# Nanobody design review: UPF0102 protein DCY57_08090

The nanobody covered a surface of the Bacteroidota protein DCY57_08090 (UPF0102 family) made up of a hydrophobic patch on the strands, a loop rich in glycine and proline, and an arginine-bearing loop that follows a helix. All structures and outcomes here were model predictions, so experiments might show different effects on binding.

Target sequence: MPSKTQHKGSVGEHLVAKWLQEKGYLLLESNYRYLKAEIDLIMIQPPQRGGPVGDLVFIEVKWRRHADFAPPEAAVTLAKQRRLIQAAAAFMRERRLEASCCQFDVIALTGEGASLSIEHYESAFLG

Starting nanobody: QVQLVESGGGLVQAGGSLRLSCTASGRVSNIFAMAWFRQAPGKEREFLATVYVIFNSIYYMDSVKGRFTISRDKGKNTVYLQMDSLKPEDTAVYYCTAGERYNPDKLYWGQGTQVTVSS

Co-folded model of the target and the binder:
């Protein structure tokens, strides 16, 4: 089942990236790795409050067998949250964006094909 | 710290085209993004489009997508706004802005350039 999990993971990330791009998000990087962590997607959201700059968003993509109402932060353990925050900081240092605030989102995918649902949890945990 | 100078405005007939330019000077190495706004008489300023100069990525508002194109000359710290299929409702003062990566709440503004589209 590892190959099915890897296949769903990669398919899920591409689908989410495309879904967000149709909403005006700009993809900067996928599968950014730093130490023991991997950030699934790094994007810039559409400008809010009349522009001109959208927020930098670090995105975790999760597959779920069925929709539930578990808190979004429960999808990412505290240990993983800390590692993702470190990875985001490393990305921002590499690109000289250290003054930017971090926004960490979780996107949950439930189902497949025509019955696929997508839930977007903005600012799911604090960086 | 950063100065922005717009040019290229003027009078044009509906359906015509104009190309605006914005040249940045001063501490340009800190610029994260450059953007275009416009303000028609009696209206609030309207955000049009942003180029993220670090990533060479561009966002357009739906109101101008397909008609307006941002481009840049990296070596000259200049951003262009190509405006095609102009309509009388595009009449406005057009402003260039720039945002810094180390102070994201601070925007630098140009003085603006008038675009007038006659019917």

Numbering is sequential along each chain and follows no antibody scheme. At the start, the binder's CDR2 residues Tyr52 and Phe55 covered target Leu26, Leu28 and Ile44. Framework residues Phe37 and Phe47 met the target loop around Pro52, and CDR3 reached target Arg96 and Ala99. Each candidate was made from the best design so far, called the parent.

## CDR3 between the target loops

Swapped into the starting design, Y102G/D105N greatly boosted predicted binding. Binder Tyr102 had hydrogen-bonded to target Arg96, whereas Gly102 only grazed Ala99 and Ser100. Binder Asp105 had lacked a steady partner, but Asn105 lay against target Gly51 and Val53 and hydrogen-bonded to the Val53 backbone. Glycine may have let the loop settle while the amide supplied a donor that aspartate lacks, though neither replacement was tested alone. Both were carried forward.

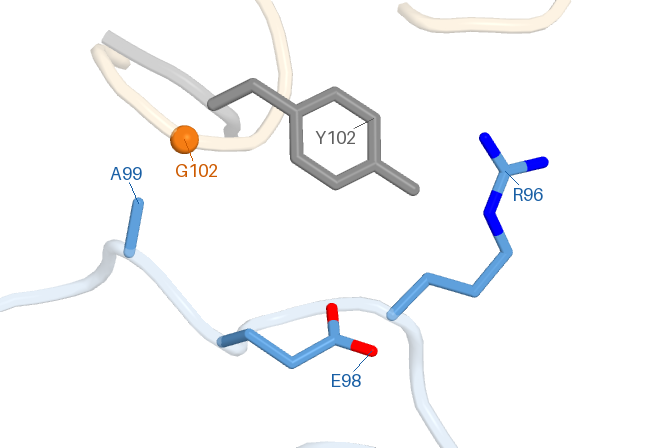
Y102G near target Arg96, Glu98 and Ala99, with the old side chain in gray, the new residue in orange and the target in blue. Dashes in these pictures mark polar contacts in a single prediction; the text follows the consensus of the predictions, so the two can differ.

## CDR2 and the strand patch

The I54G/F55I candidate was predicted to bind far worse than the parent and was dropped. Binder Phe55 had rested on target Leu28 and Ile44, while binder Ile54 had no steady contact. The candidate could not be placed reliably, so its contacts were unknown. Losing the ring or loosening CDR2 with glycine could each have contributed.

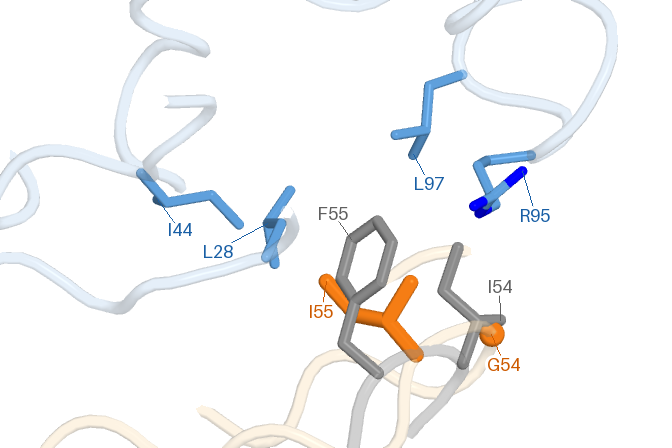
I54G/F55I with target Leu28, Ile44, Arg95 and Leu97.

F55T/Y59N/P104N was computed to be a large impairment, and the parent stood. In the parent, Phe55 had covered target Leu28 and Ile44, Tyr59 had met Gly24, Pro46 and Pro47, and Pro104 had touched Val53. No dependable pose emerged, plausibly because small polar side chains replaced so much nonpolar surface at once.

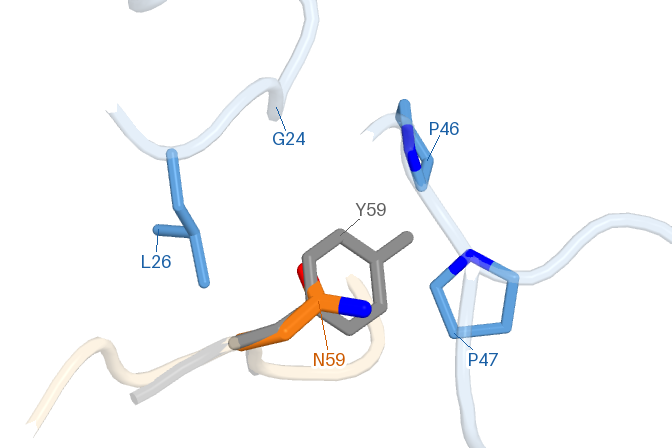
Y59N laid onto the parent's pose, with target Gly24, Leu26, Pro46 and Pro47.

For I54D/F55Y, the direction of predicted binding was upward, and both replacements were kept. The binder's ring at position 55 moved from target Leu28 and Ile44 to Leu26 and Leu28, while position 54 still had no steady partner. Binder Tyr52 lost its hydrogen bond to the target Gly54 backbone. These contacts did not clearly explain the gain, although aspartate may have suited an unpartnered position better than isoleucine.

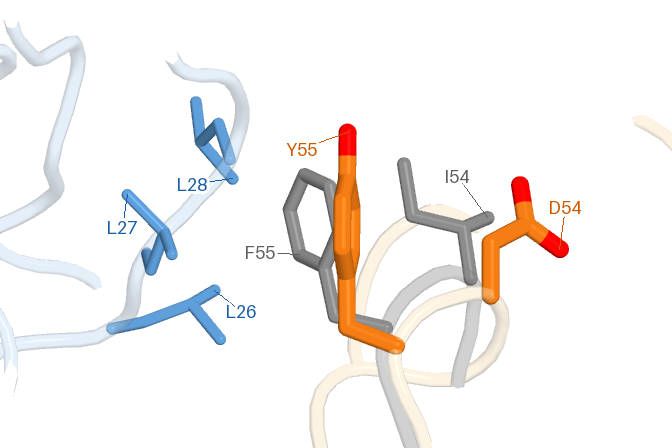
I54D/F55Y with target Leu26, Leu27 and Leu28, the old binder laid onto the new pose.

## The Arg96 loop and neighbouring hydrophobic surface

All told, the N103S candidate was expected to bind about as well as the parent, and it was not adopted. Binder Asn103 had packed against target Ala99, which the shorter serine only brushed, and binder Asn30 lost its hydrogen bond to target Arg96. Neither contact appeared decisive.

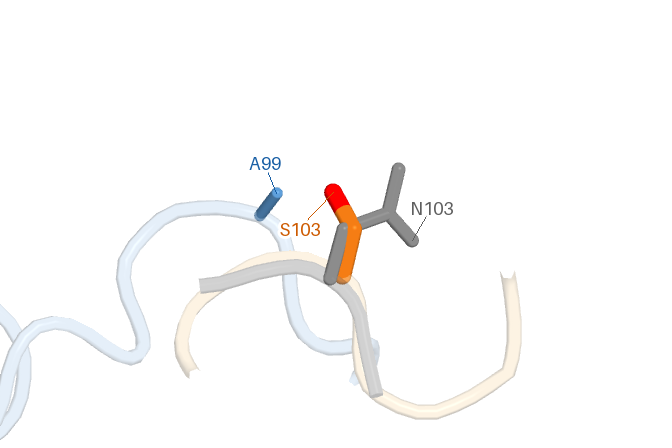
N103S beside target Ala99.

Introduced into the parent, R101Y improved modelled binding and was retained. Binder Arg101 had scarcely reached target Arg95 and Arg96, whereas Tyr101 packed against Arg96. The replacement probably helped by removing a positive charge near those arginines and offering a flat ring for Arg96 to lie on.

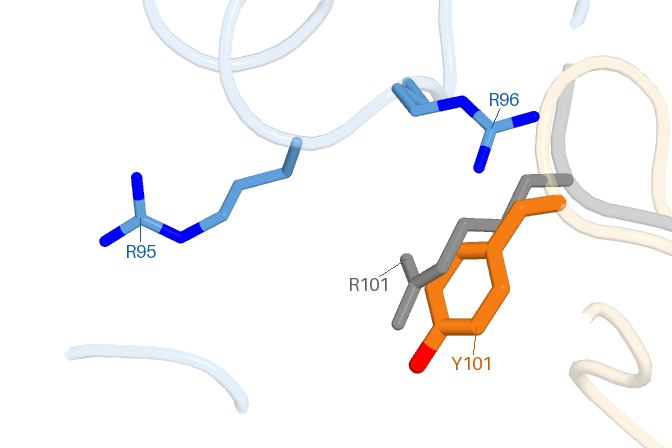
R101Y with target Arg95 and Arg96.

The N30D/E100L/P104I candidate was predicted to bind about as well as the parent, which stayed. Binder Asp30 turned a hydrogen bond with target Arg96 into a salt bridge, and binder position 100 remained without a steady contact. Ile104 kept the proline's contact with target Val53 and added packing and a backbone hydrogen bond to Ser100, while binder Gly102 gained a backbone bond to target Glu98.

Other changes may have cancelled these gains. Binder Arg27 came near the like-charged target Arg96, binder Asn105 lost its bond to Val53, and binder Thr50 and Tyr52 stopped packing against Pro52 and Ile44, respectively.

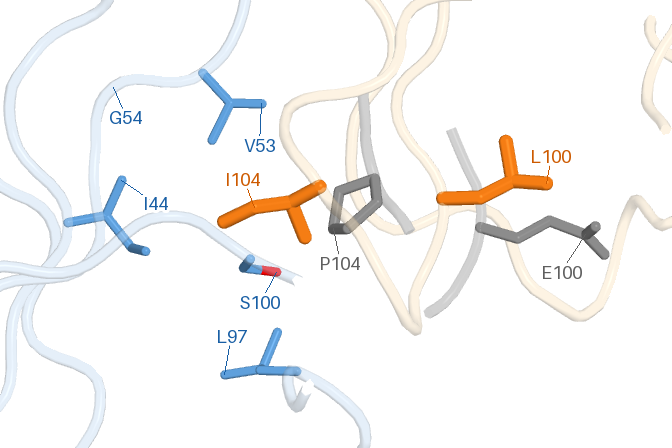
E100L/P104I with target Ile44, Val53, Gly54, Leu97 and Ser100.

F32Y/Y55W/P104L came out as a large predicted impairment and was discarded. Binder Phe32 had sat among target Ile44, Val53 and Leu97, with Tyr55 on Leu26 and Leu28 and Pro104 on Val53. Every replacement added bulk, so crowding was a possible cause, but there was no trustworthy pose in which to check it.

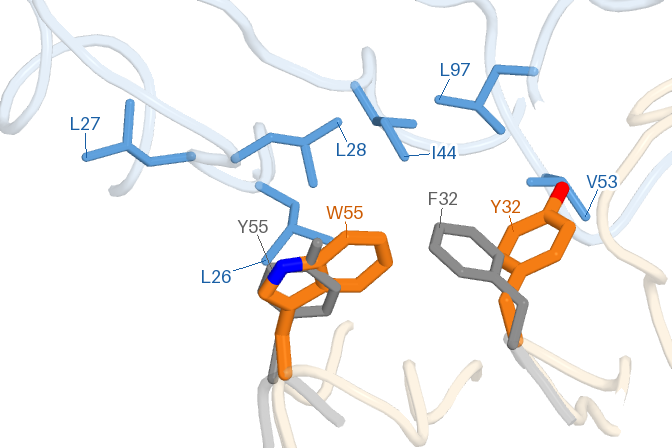
F32Y/Y55W with target Leu26, Leu28, Ile44, Val53 and Leu97.

## The Pro52 loop and its surroundings

With N30D/E100L/L107P, predicted binding moved upward, and this candidate became the parent. Binder Asp30 again replaced a hydrogen bond to target Arg96 with a salt bridge, and Leu100 again found no steady partner. Binder Leu107 had leaned on target Pro52, whereas Pro107 only skimmed Gly51 and Pro52. Binder Phe37 shifted from Pro52 to Gly50 and Gly51, and binder Thr97 took up packing on Pro52 as Phe47 and Thr50 gave it up.

Since N30D/E100L had brought no net gain alongside P104I, the accompanying replacement seemed to matter, though L107P was never tested alone.

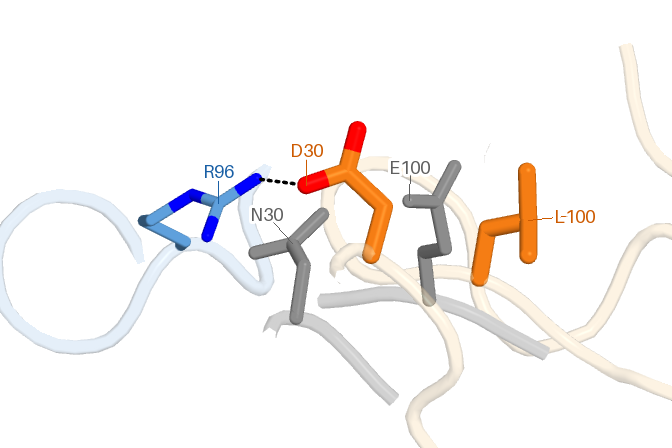
N30D/E100L with target Arg96.

On balance, the P104I/P107N candidate bound much like the parent in the predictions and was set aside. Binder Ile104 kept the proline's contacts with target Val53, Leu97 and Ser100, and both it and Gly102 gained backbone hydrogen bonds to Ser100. Binder Asn107 met target Pro52 more fully than proline had. As in the earlier P104I candidate, binder Tyr52 left Ile44 and Asn105 lost its Val53 bond, suggesting an even trade.

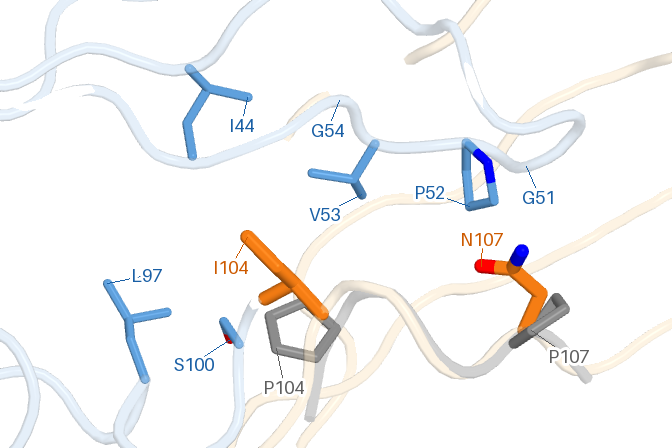
P104I/P107N with target Gly51, Pro52, Val53, Leu97 and Ser100.

Placed in the parent, T97D left computed binding essentially unaltered and was not kept. Threonine and aspartate both lay against target Pro52, so this binder position apparently tolerated a charge without profiting from it.

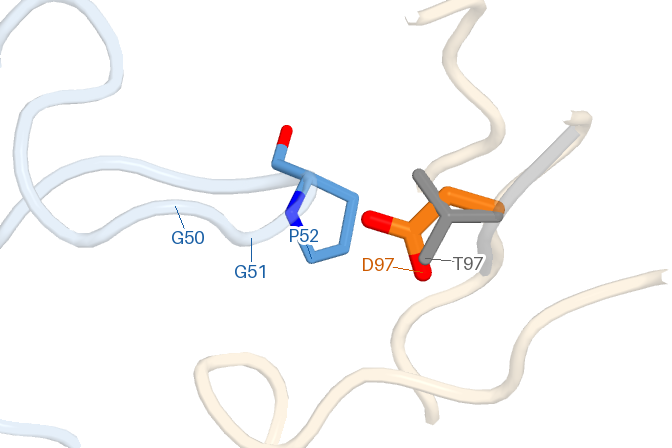
T97D beside target Gly50, Gly51 and Pro52.

## CDR1 and CDR3 along the Arg96 loop

The D30E/G99T/Y101F candidate was predicted to bind worse and was rejected. Binder Glu30 preserved the salt bridge to target Arg96, and Phe101 kept Arg96 while adding Leu97. Binder Thr99 pressed on target Val53, whereas glycine had only grazed Pro52. Nearby, binder Phe37 returned to Pro52, Phe47 took over Gly50 and Gly51, and Ala35 lost Pro52. The added side chain at position 99 may have displaced that loop, but the contacts did not single out a cause.

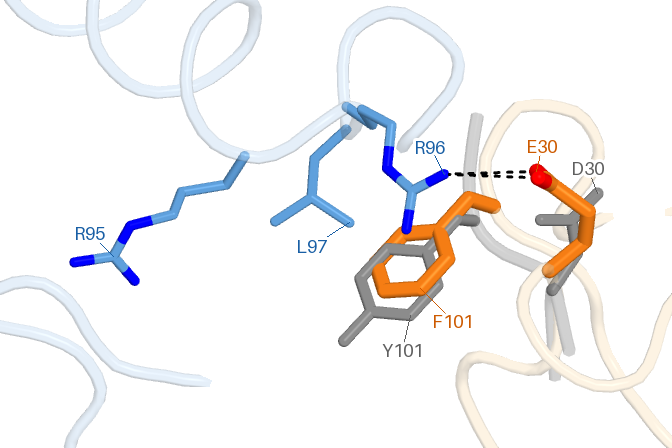
D30E/Y101F with target Arg95, Arg96 and Leu97.

F32Y/N105K was a severe impairment in the model, and the parent was retained. Binder Tyr32 kept the phenylalanine's partners. Binder Asn105 had by then hydrogen-bonded to the backbones of target Val53, Gly54 and Cys101, whereas Lys105 merely rested against Ser100 and Cys101. Binder Gly102 also lost its backbone bonds to target Glu98 and Ala99, although Tyr52 regained its bond to Gly54. The broken network was a likely cause, but a hydroxyl in the nonpolar site around position 32 could also have been costly.

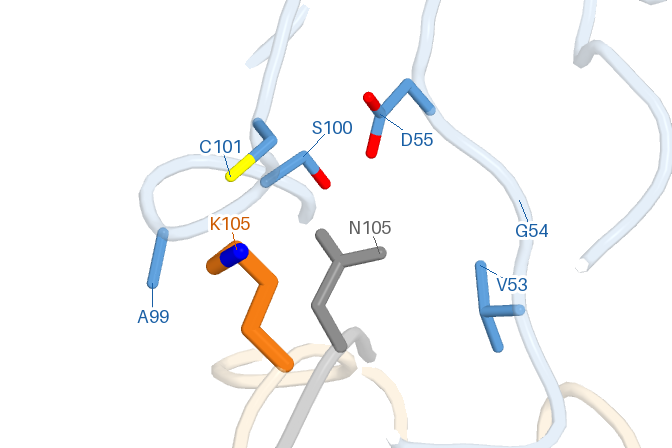
N105K with target Val53, Gly54, Asp55, Ala99, Ser100 and Cys101.

For Y101E, the direction of expected binding was downward, so tyrosine stayed. Binder Glu101 still packed against target Arg96 and added a salt bridge to it, and binder Trp109 gained contact with target Gly50. With both arginine and glutamate faring worse than tyrosine, the position seemed to favor an aromatic face over either charge.

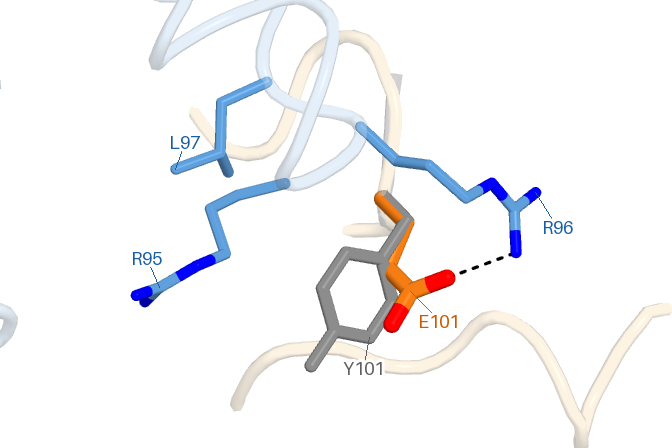
Y101E with target Arg95, Arg96 and Leu97.

## CDR2 over Leu26 and Ile44

All told, the Y52K/S57R/P107E candidate was predicted to bind far more weakly and was not taken forward. Binder Tyr52 had covered target Leu26 and Ile44, Ser57 had lightly touched Leu26, and Pro107 had skimmed Gly51 and Pro52. No reliable placement was found. Charged side chains probably suited these nonpolar surfaces poorly, though their separate effects were unknown.

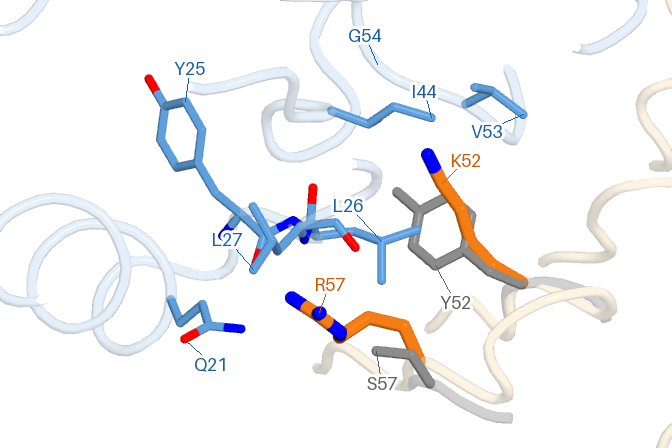
Y52K/S57R laid onto the parent's pose, with target residues including Leu26, Ile44, Val53 and Gly54.

## The whole interface

The best design carried N30D/I54D/F55Y/E100L/R101Y/Y102G/D105N/L107P. It was predicted to bind far better than the starting nanobody, with a confidently modelled interface.

Final sequence: QVQLVESGGGLVQAGGSLRLSCTASGRVSDIFAMAWFRQAPGKEREFLATVYVDYNSIYYMDSVKGRFTISRDKGKNTVYLQMDSLKPEDTAVYYCTAGLYGNPNKPYWGQGTQVTVSS

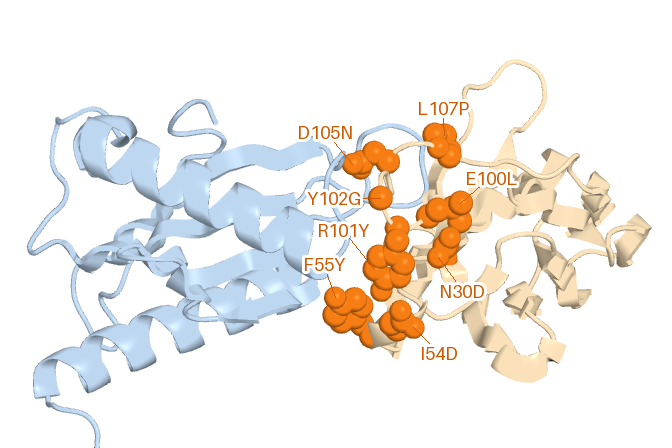
The final complex, with the target in pale blue, the binder in pale orange and side chains that differ from the start as orange spheres.

The predictions favored aromatic cover for the target's nonpolar surface: binder Phe32 on Ile44, Val53 and Leu97, Tyr52 and Tyr55 across Leu26, Leu28 and Ile44, and Tyr59, Phe47 and Phe37 along the loop rich in glycine and proline. At target Arg96, they favored tyrosine at binder position 101, the only gain isolated by a single replacement, with Asp30 supplying a salt bridge in the best design.

In CDR3, the preferred arrangement had Gly102 lying backbone to backbone with the Arg96 loop and the Asn105 amide linking target Val53, Gly54 and Cys101. Binder positions 97 and 103 each tolerated another small polar residue, and Ile104 with Asn107 was an even exchange.

The predictions argued against arginine or glutamate at position 101. On the less direct evidence of combined replacements, they also disfavored removing the CDR2 rings, enlarging Phe32 or Gly99, tryptophan at 55, lysine at 105 and positive charges over the strand patch.